# Side-chain substitutions in a minibinder for 8-oxo-dGTP diphosphatase

Target, a Bacteroidota 8-oxo-dGTP diphosphatase: MQSAIRVTCAIIFENKQVLCAQRSKNMSHPLLWEFPGGKIEERETESACIIREIKEELNIEINILERLESHYHTYPQKKEIELIPFICGYKSGNFKLKEHKEIRWVPICEIDQLDWAAADIPIMKFILNKYCSLQKISK

Starting minibinder, 66 residues: MINLSDKELEKIVSKAIEKVLKSKKVDKKDKKMAEQYFYIILPVAIDDLTEENREKVRKLFDEYFQ

The predicted pose of the binder on its target:
């Protein structure tokens, strides 16, 4: 019925940093930064998908803490993507990269300094605006 | 370092607790998981607060999740 490809992604927090992943040169949109995740498979829930993808890609365990609103993006001559973001926390494990060129823990207020994949930019900006705590409580 | 009044601390802590309690993903019986989300959504980095402020934040959190 709907034509959008459903893709989960994880915004993984630790110590006011967010885990950012650089796509390899062999991937589409090479060398751009993204929140790690992947396509939801048939008969797979959103939550199961993101846990599976993070284990496959990074070899770690995460806690899923909140689902955020989906963001929709269409690349030229491609199907629309529904990007489904989750606020996650690091739980355990030792990082082992399977496909990404690099992962980096980035202070929340500095994440906009990376060169992000277009689909991820609205989510990155949302995270920056909501979770960068440089502003004191007003009044 | 940031030094907030008791009223300011209570305001930011209670807002963060409310959001943790409303999450459909956090198991409220799992205090470690709740605490993880709490510190993510707290609007100030805990390390930027004075030691007195950090202690009060911890006490307030513990009062909600005893």
């Amino acid at each position: 019925m709907q034509s959008a490809i459903r893709v989960t992604c994880a915004i993984i927090f630790e110590n006011k940093q967010v885990l950012c992943a650089q796509r390899s040169k062999n991937m589409s949109h090479p060398l751009l930064w993204e929140f790690p995740g992947g396509k939801i498979e048939e008969r797979e829930t959103e939550s199961a998908c993101i846990i599976r993808e993070i284990k496959e890609e990074l070899n770690i365990e995460i806690n899923i803490l909140e689902r955020l609103e989906s963001h929709y993006h269409t690349y030229p001559q491609k199907k629309e993507i529904e990007l489904i973001p989750f606020i996650c926390g690091y739980k355990s494990g030792n990082f082992k990269l399977k496909e990404h060129k690099e992962i980096r823990w980035v202070p929340i207020c500095e994440i906009d300094q990376l060169d992000w994949a277009a689909a991820d930019i609205p989510i990155m900006k949302f995270i920056l605006n909501k979770y960068c705590s440089l502003q004191k409580i007003s009044k | 370092m940031i030094n907030l009044s008791d009223k300011e601390l209570e305001k930011i802590v209670s807002k963060a607790i409310e959001k943790v309690l409303k999450s459909k993903k956090v198991d409220k019986k799992d205090k470690k998981m709740a605490e993880q989300y709490f510190y993510i959504i707290l609007p100030v980095a805990i390390d930027d607060l004075t030691e007195e402020n950090r202690e009060k934040v911890r006490k307030l959190f513990d009062e909600y999740f005893q």

The site centers on target strands carrying Asn63 to Arg67 and Phe86 to Tyr90, flanked by Phe13, the loop residue Lys16 and a helix bearing Lys130 and Tyr131. The binder meets it mainly through helix 2 and the adjoining loops.

All structures and changes in binding described here are computed, and none has been checked by experiment. Each variant is compared with its parent, the best design up to that point.

## Y37R

Tyr37, in binder helix 2, rests against target Leu65, Glu66 and Ile87. What happens when arginine takes its place?

Predicted binding is far weaker, and no reliable bound arrangement emerges. Arginine could in principle pair with Glu66, but it probably cannot replace the ring's fit against nonpolar side chains. Tyr37 stays.

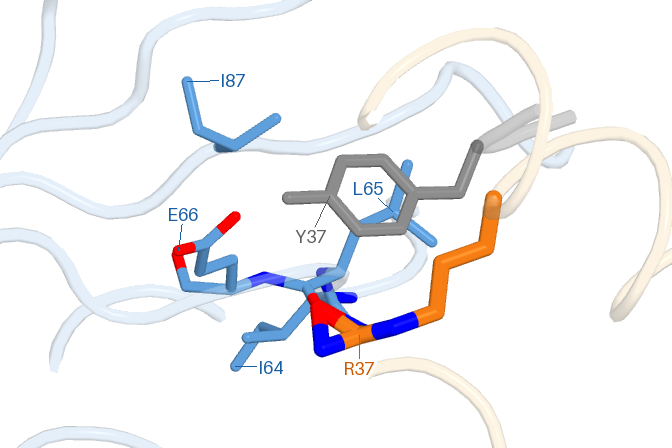
Y37R, with the old side chain in gray, the new one in orange and target Ile64, Leu65, Glu66 and Ile87 in blue. Each close-up shows one of several predicted models, with close polar atoms joined by dashes; a bond that most other predictions lack is treated as absent in the text.

## Y37M

How does methionine fare in place of the same tyrosine, over target Leu65, Glu66 and Ile87?

The substitution is predicted to be strongly deleterious and is dropped. The binder's placement is again uncertain, suggesting that a flexible hydrophobic chain is not enough here.

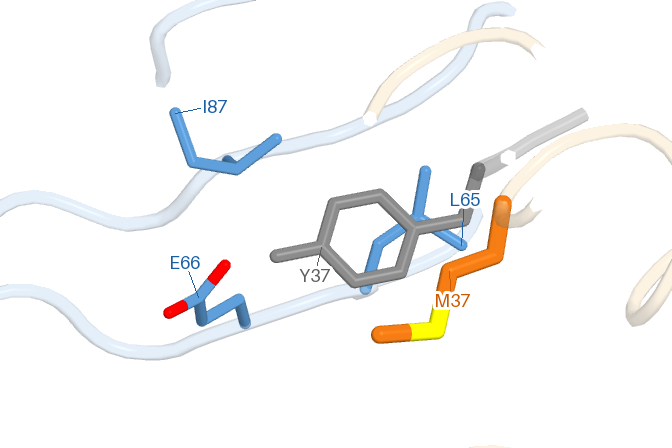
Y37M beside target Leu65, Glu66 and Ile87.

## Q36N

Gln36, in binder helix 2, hydrogen-bonds to target Asn63 and the Tyr90 backbone while touching Leu65 and Gly89. What does shortening it to asparagine do?

Predicted affinity decreases sharply, so Gln36 remains. No dependable complex is modelled, plausibly because the shorter amide cannot reach the same partners.

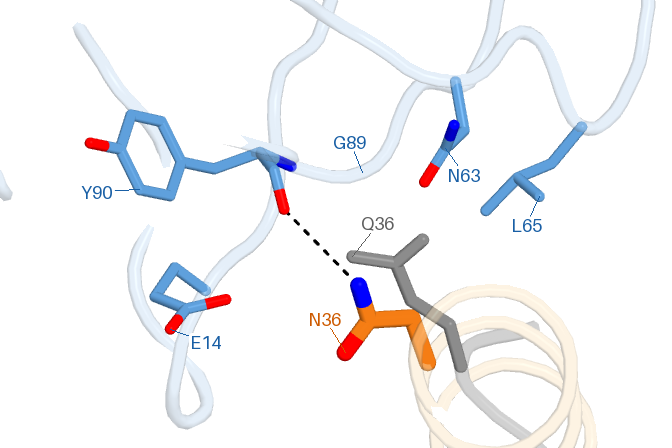
Q36N with target Asn63, Leu65, Gly89 and Tyr90.

## P43H

Pro43, in the binder loop after helix 2, leans on target Ile137. How does histidine compare?

P43H is predicted to be beneficial, and this variant becomes the parent. The binder shifts, His43 only grazes target Lys16, and the backbones of binder Ile40 and Leu42 lose their hydrogen bonds to that lysine. These contacts do not explain the gain, though removing proline may let the loop relax.

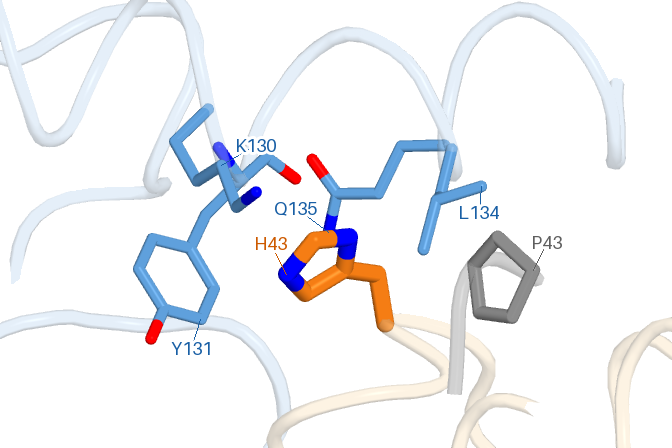
P43H near target Lys130, Tyr131, Leu134 and Gln135, with the old binder overlaid on the new pose.

## Q36L

Binder Gln36 still bridges target Asn63 and the Tyr90 backbone. What is the effect of a nonpolar leucine?

It is predicted to destabilize the complex greatly and is not kept. The binder sits differently, with Leu36 against target Phe13 and Leu65. The amide's hydrogen bonds probably help set the binder's orientation.

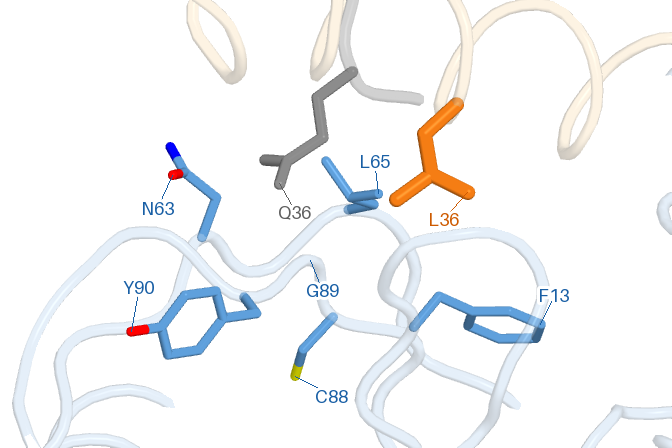
Q36L among target Phe13, Asn63, Leu65 and Tyr90.

## H43N

Binder His43 makes only glancing contact with target Lys16. Does changing it to asparagine matter?

The substitution is predicted to be neutral, and the parent keeps histidine. Asn43 brushes Lys16 just as lightly, so the imidazole ring seems dispensable in this parent.

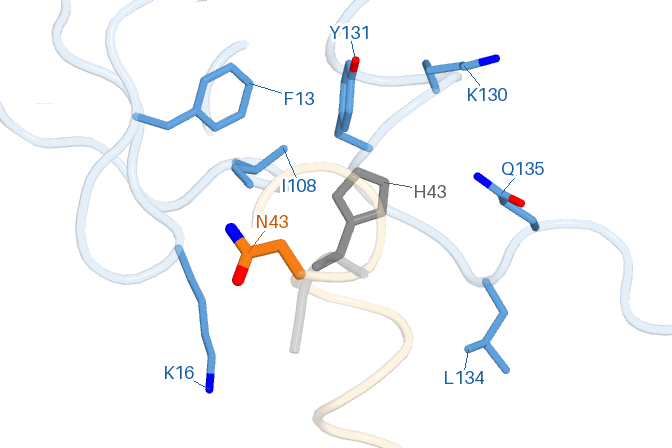
H43N with target Lys16, Lys130 and Tyr131.

## Q36I

What follows when isoleucine replaces binder Gln36, the hydrogen-bond partner of target Asn63 and Tyr90?

Predicted binding is much weaker, with no well-defined placement, and glutamine is retained. Together with the asparagine and leucine variants, this suggests that the position needs both reach and a polar tip.

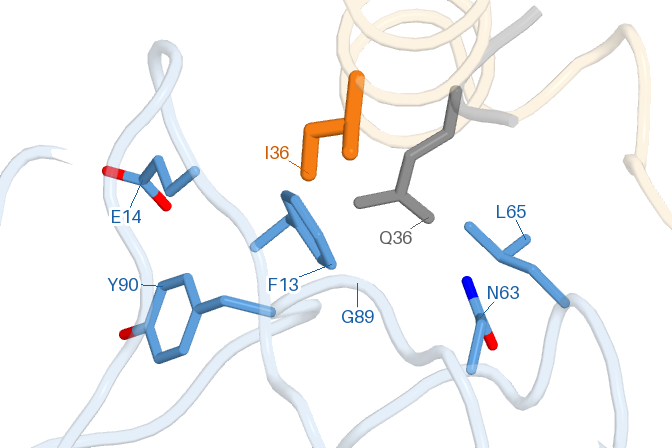
Q36I beside target Asn63, Leu65, Gly89 and Tyr90.

## Y37N

In this parent, binder Tyr37 covers target Leu65, Glu66 and Ile87 and also hydrogen-bonds to Glu66. How does asparagine do there?

A large decrease in affinity is predicted, so the parent stands. The binder cannot be placed with confidence, probably because a small polar group lacks the ring's broad packing surface.

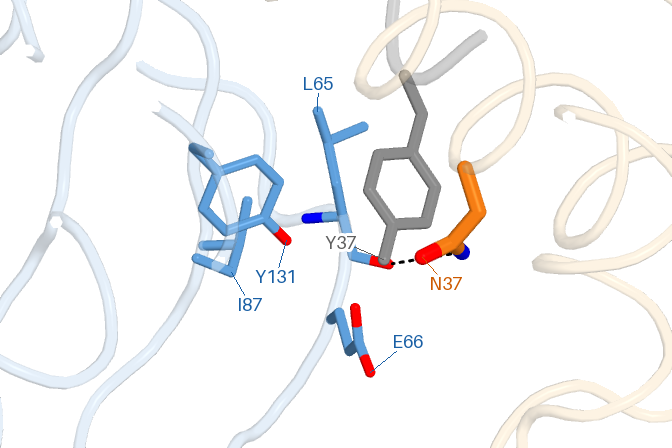
Y37N with target Leu65, Glu66, Ile87 and Tyr131.

## K25Y

Lys25, in the binder loop before helix 2, hydrogen-bonds to target Ser47 and lies along Ile64, Leu65 and Glu66. What does tyrosine change?

Predicted affinity increases, and K25Y is carried forward. Tyr25 gives up the Ser47 bond but keeps the strand contacts and extends them to target Arg67 and Phe86, a wider coverage that likely accounts for the gain.

Elsewhere, binder Ile2 and Leu42 meet target Leu134 and Ile137, respectively. Target Glu66 now takes a hydrogen bond from binder Ser23 instead of Tyr37.

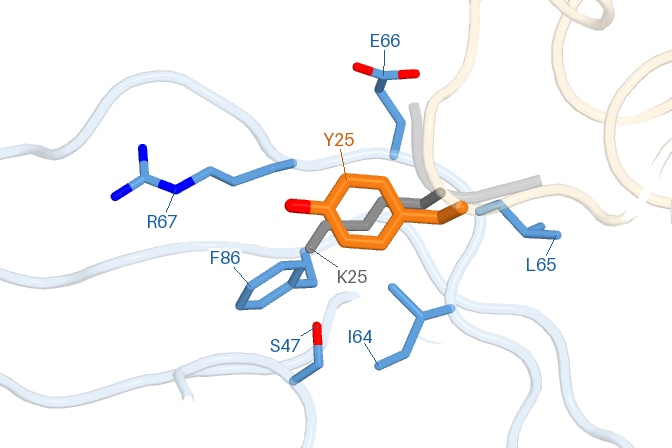
K25Y with target Ser47, Ile64 to Arg67, and Phe86.

## I41E

Ile41, in binder helix 2, scarcely reaches target Tyr131 and Ile137. What comes of placing a charged glutamate here?

I41E is predicted to stabilize the complex and joins the parent. Glu41 sits against target Tyr131 and hydrogen-bonds to it, while binder His43 settles onto target Lys130 and bonds to its backbone. The contacts just gained by binder Ile2, Ser23 and Leu42 disappear, but the new polar links to the target helix apparently outweigh them.

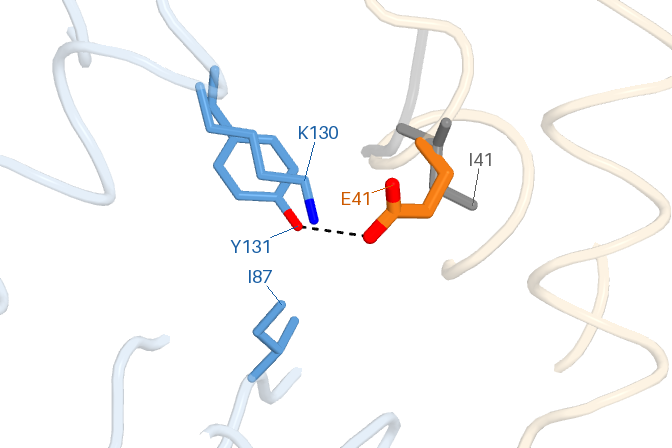
I41E near target Ile87, Lys130 and Tyr131.

## M1Q

Met1, at the binder's N terminus, has no lasting contact with the target. What does glutamine do in its place?

Predicted binding is essentially unchanged, and Met1 stays. Gln1 also finds no steady partner, which probably explains the result.

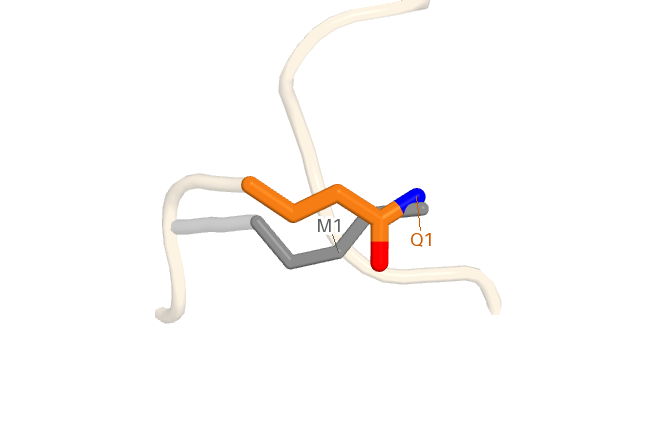
M1Q, with no target residue near enough to be drawn.

## Y25L

Binder Tyr25 spans target Ile64 through Arg67 and touches Phe86. How does leucine compare?

Predicted binding is weaker, so tyrosine is kept. Leu25 retains the other contacts but misses Phe86, suggesting that the ring's reach matters. Additions elsewhere do not compensate: binder Ile12 touches target Ile137, and target Glu66 gains a salt bridge from binder Lys19 and a hydrogen bond from binder Tyr37.

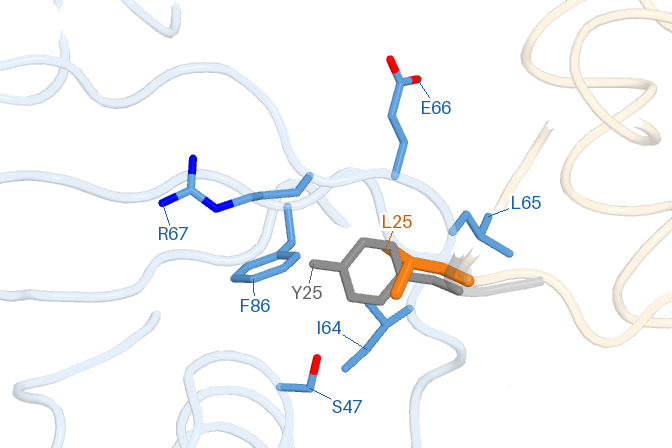
Y25L beside target Ile64 to Arg67 and Phe86.

## S23N

The binder loop residue Ser23 hydrogen-bonds to the backbone of target Leu65. What happens with asparagine?

S23N is predicted to be highly deleterious and is set aside. The backbone bond survives, binder Gln36 gains contact with Leu65, and binder Tyr37 bonds to target Glu66. However, binder Glu41 now lies near Glu66 too. Repulsion between these acids may contribute, although the contacts do not clearly explain so large a loss.

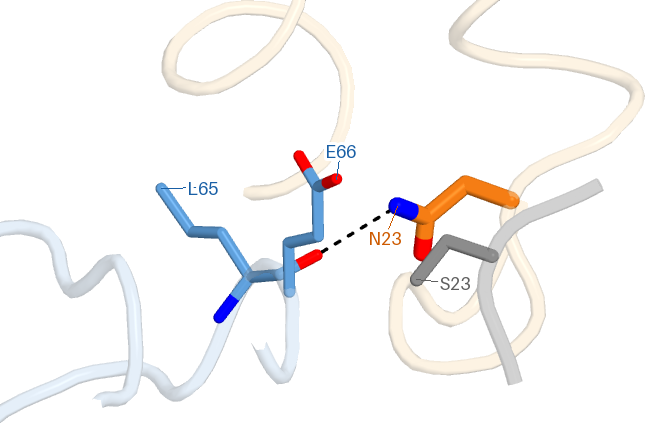
S23N with target Leu65 and Glu66.

## Y25F

Phenylalanine removes the hydroxyl from binder Tyr25, which lies on target Ile64 to Arg67 and Phe86. How does the complex respond?

Predicted affinity stays about level, and the parent is unchanged. Phe25 touches the same residues, including Phe86, so the ring rather than the hydroxyl appears to do the work.

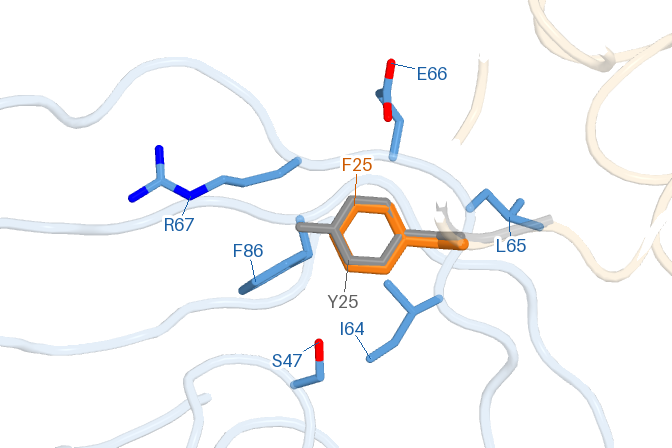
Y25F alongside target Ile64 to Arg67 and Phe86.

## A45S

Ala45, in a binder loop, touches target Lys16. What does adding a hydroxyl through serine do?

The effect is predicted to be neutral, so alanine remains. Ser45 keeps the contact and hydrogen-bonds to Lys16, while binder Ile40 picks up target Ile87. The new bond may merely replace bonds to water.

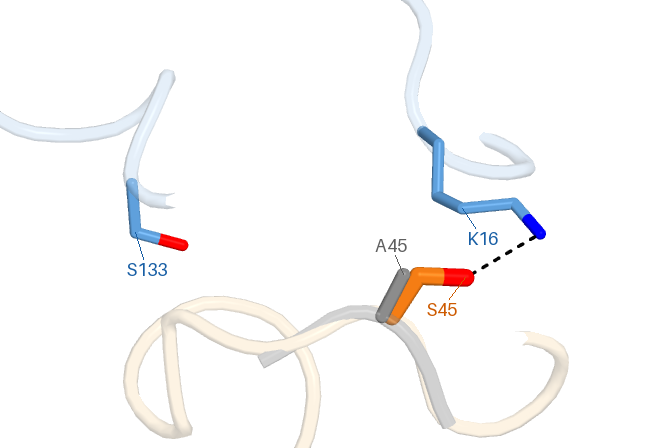
A45S near target Lys16 and Ser133.

## I40R

Ile40, in binder helix 2, nestles against target Phe13 and Tyr131. How does arginine fare?

It is predicted to destabilize the complex severely, and Ile40 is retained. The binder shifts, with Arg40 still touching both rings and bonding to the backbone of target Asn15, while binder Asp48 forms a salt bridge with target Lys16. The cost of putting a charge on this aromatic patch likely exceeds those gains.

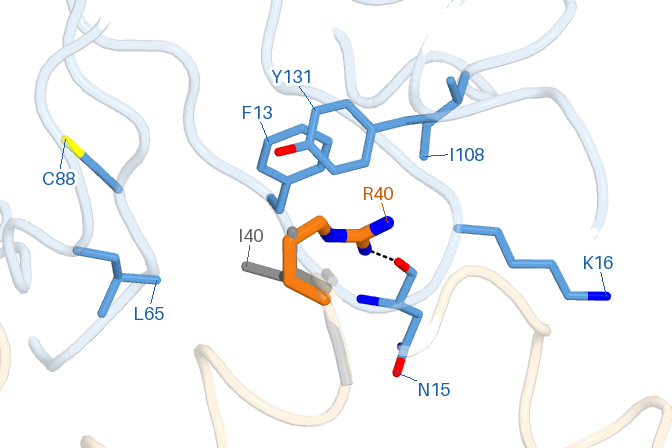
I40R among target Phe13, Asn15, Lys16 and Tyr131.

## P43H+K25Y+I41E

The best design combines these substitutions, and its predicted binding is far stronger than that of the start.

Final sequence: MINLSDKELEKIVSKAIEKVLKSKYVDKKDKKMAEQYFYIELHVAIDDLTEENREKVRKLFDEYFQ

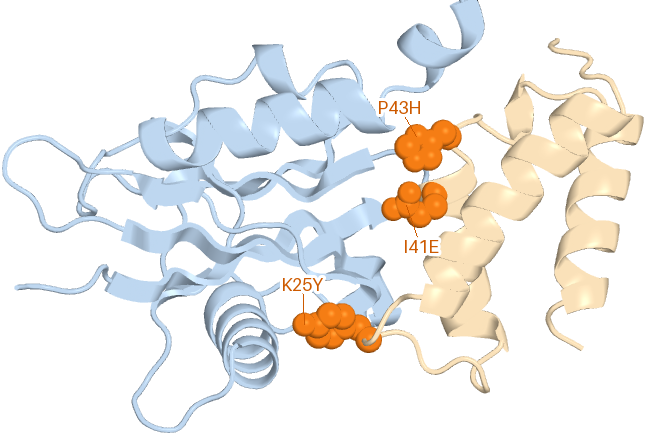
The whole final complex, with the target in pale blue, the binder in pale orange and the P43H+K25Y+I41E side chains as orange spheres.

## What this target wants from a binder

Over the target strands, the predictions favor an aromatic ring at binder position 25, either tyrosine or phenylalanine, that reaches target Phe86. They also favor a small serine at 23 bonding to the target Leu65 backbone, glutamine at 36 linking target Asn63 and Tyr90, and tyrosine at 37 over target Leu65 and Glu66.

Toward the target helix, they favor nonpolar isoleucine at binder position 40 against target Phe13 and Tyr131, and glutamate at 41 bonding to Tyr131. Histidine is preferred to proline at 43. Asparagine matches it, but is compared only before His43 engages target Lys130. Binder positions 1 and 45 tolerate the substitutions tried.

The predictions argue against shortening binder Gln36 or making it nonpolar, removing the ring at 25 or 37, enlarging Ser23 to asparagine, and placing arginine at 40. Extra hydrogen bonds or salt bridges do not by themselves ensure stronger predicted binding.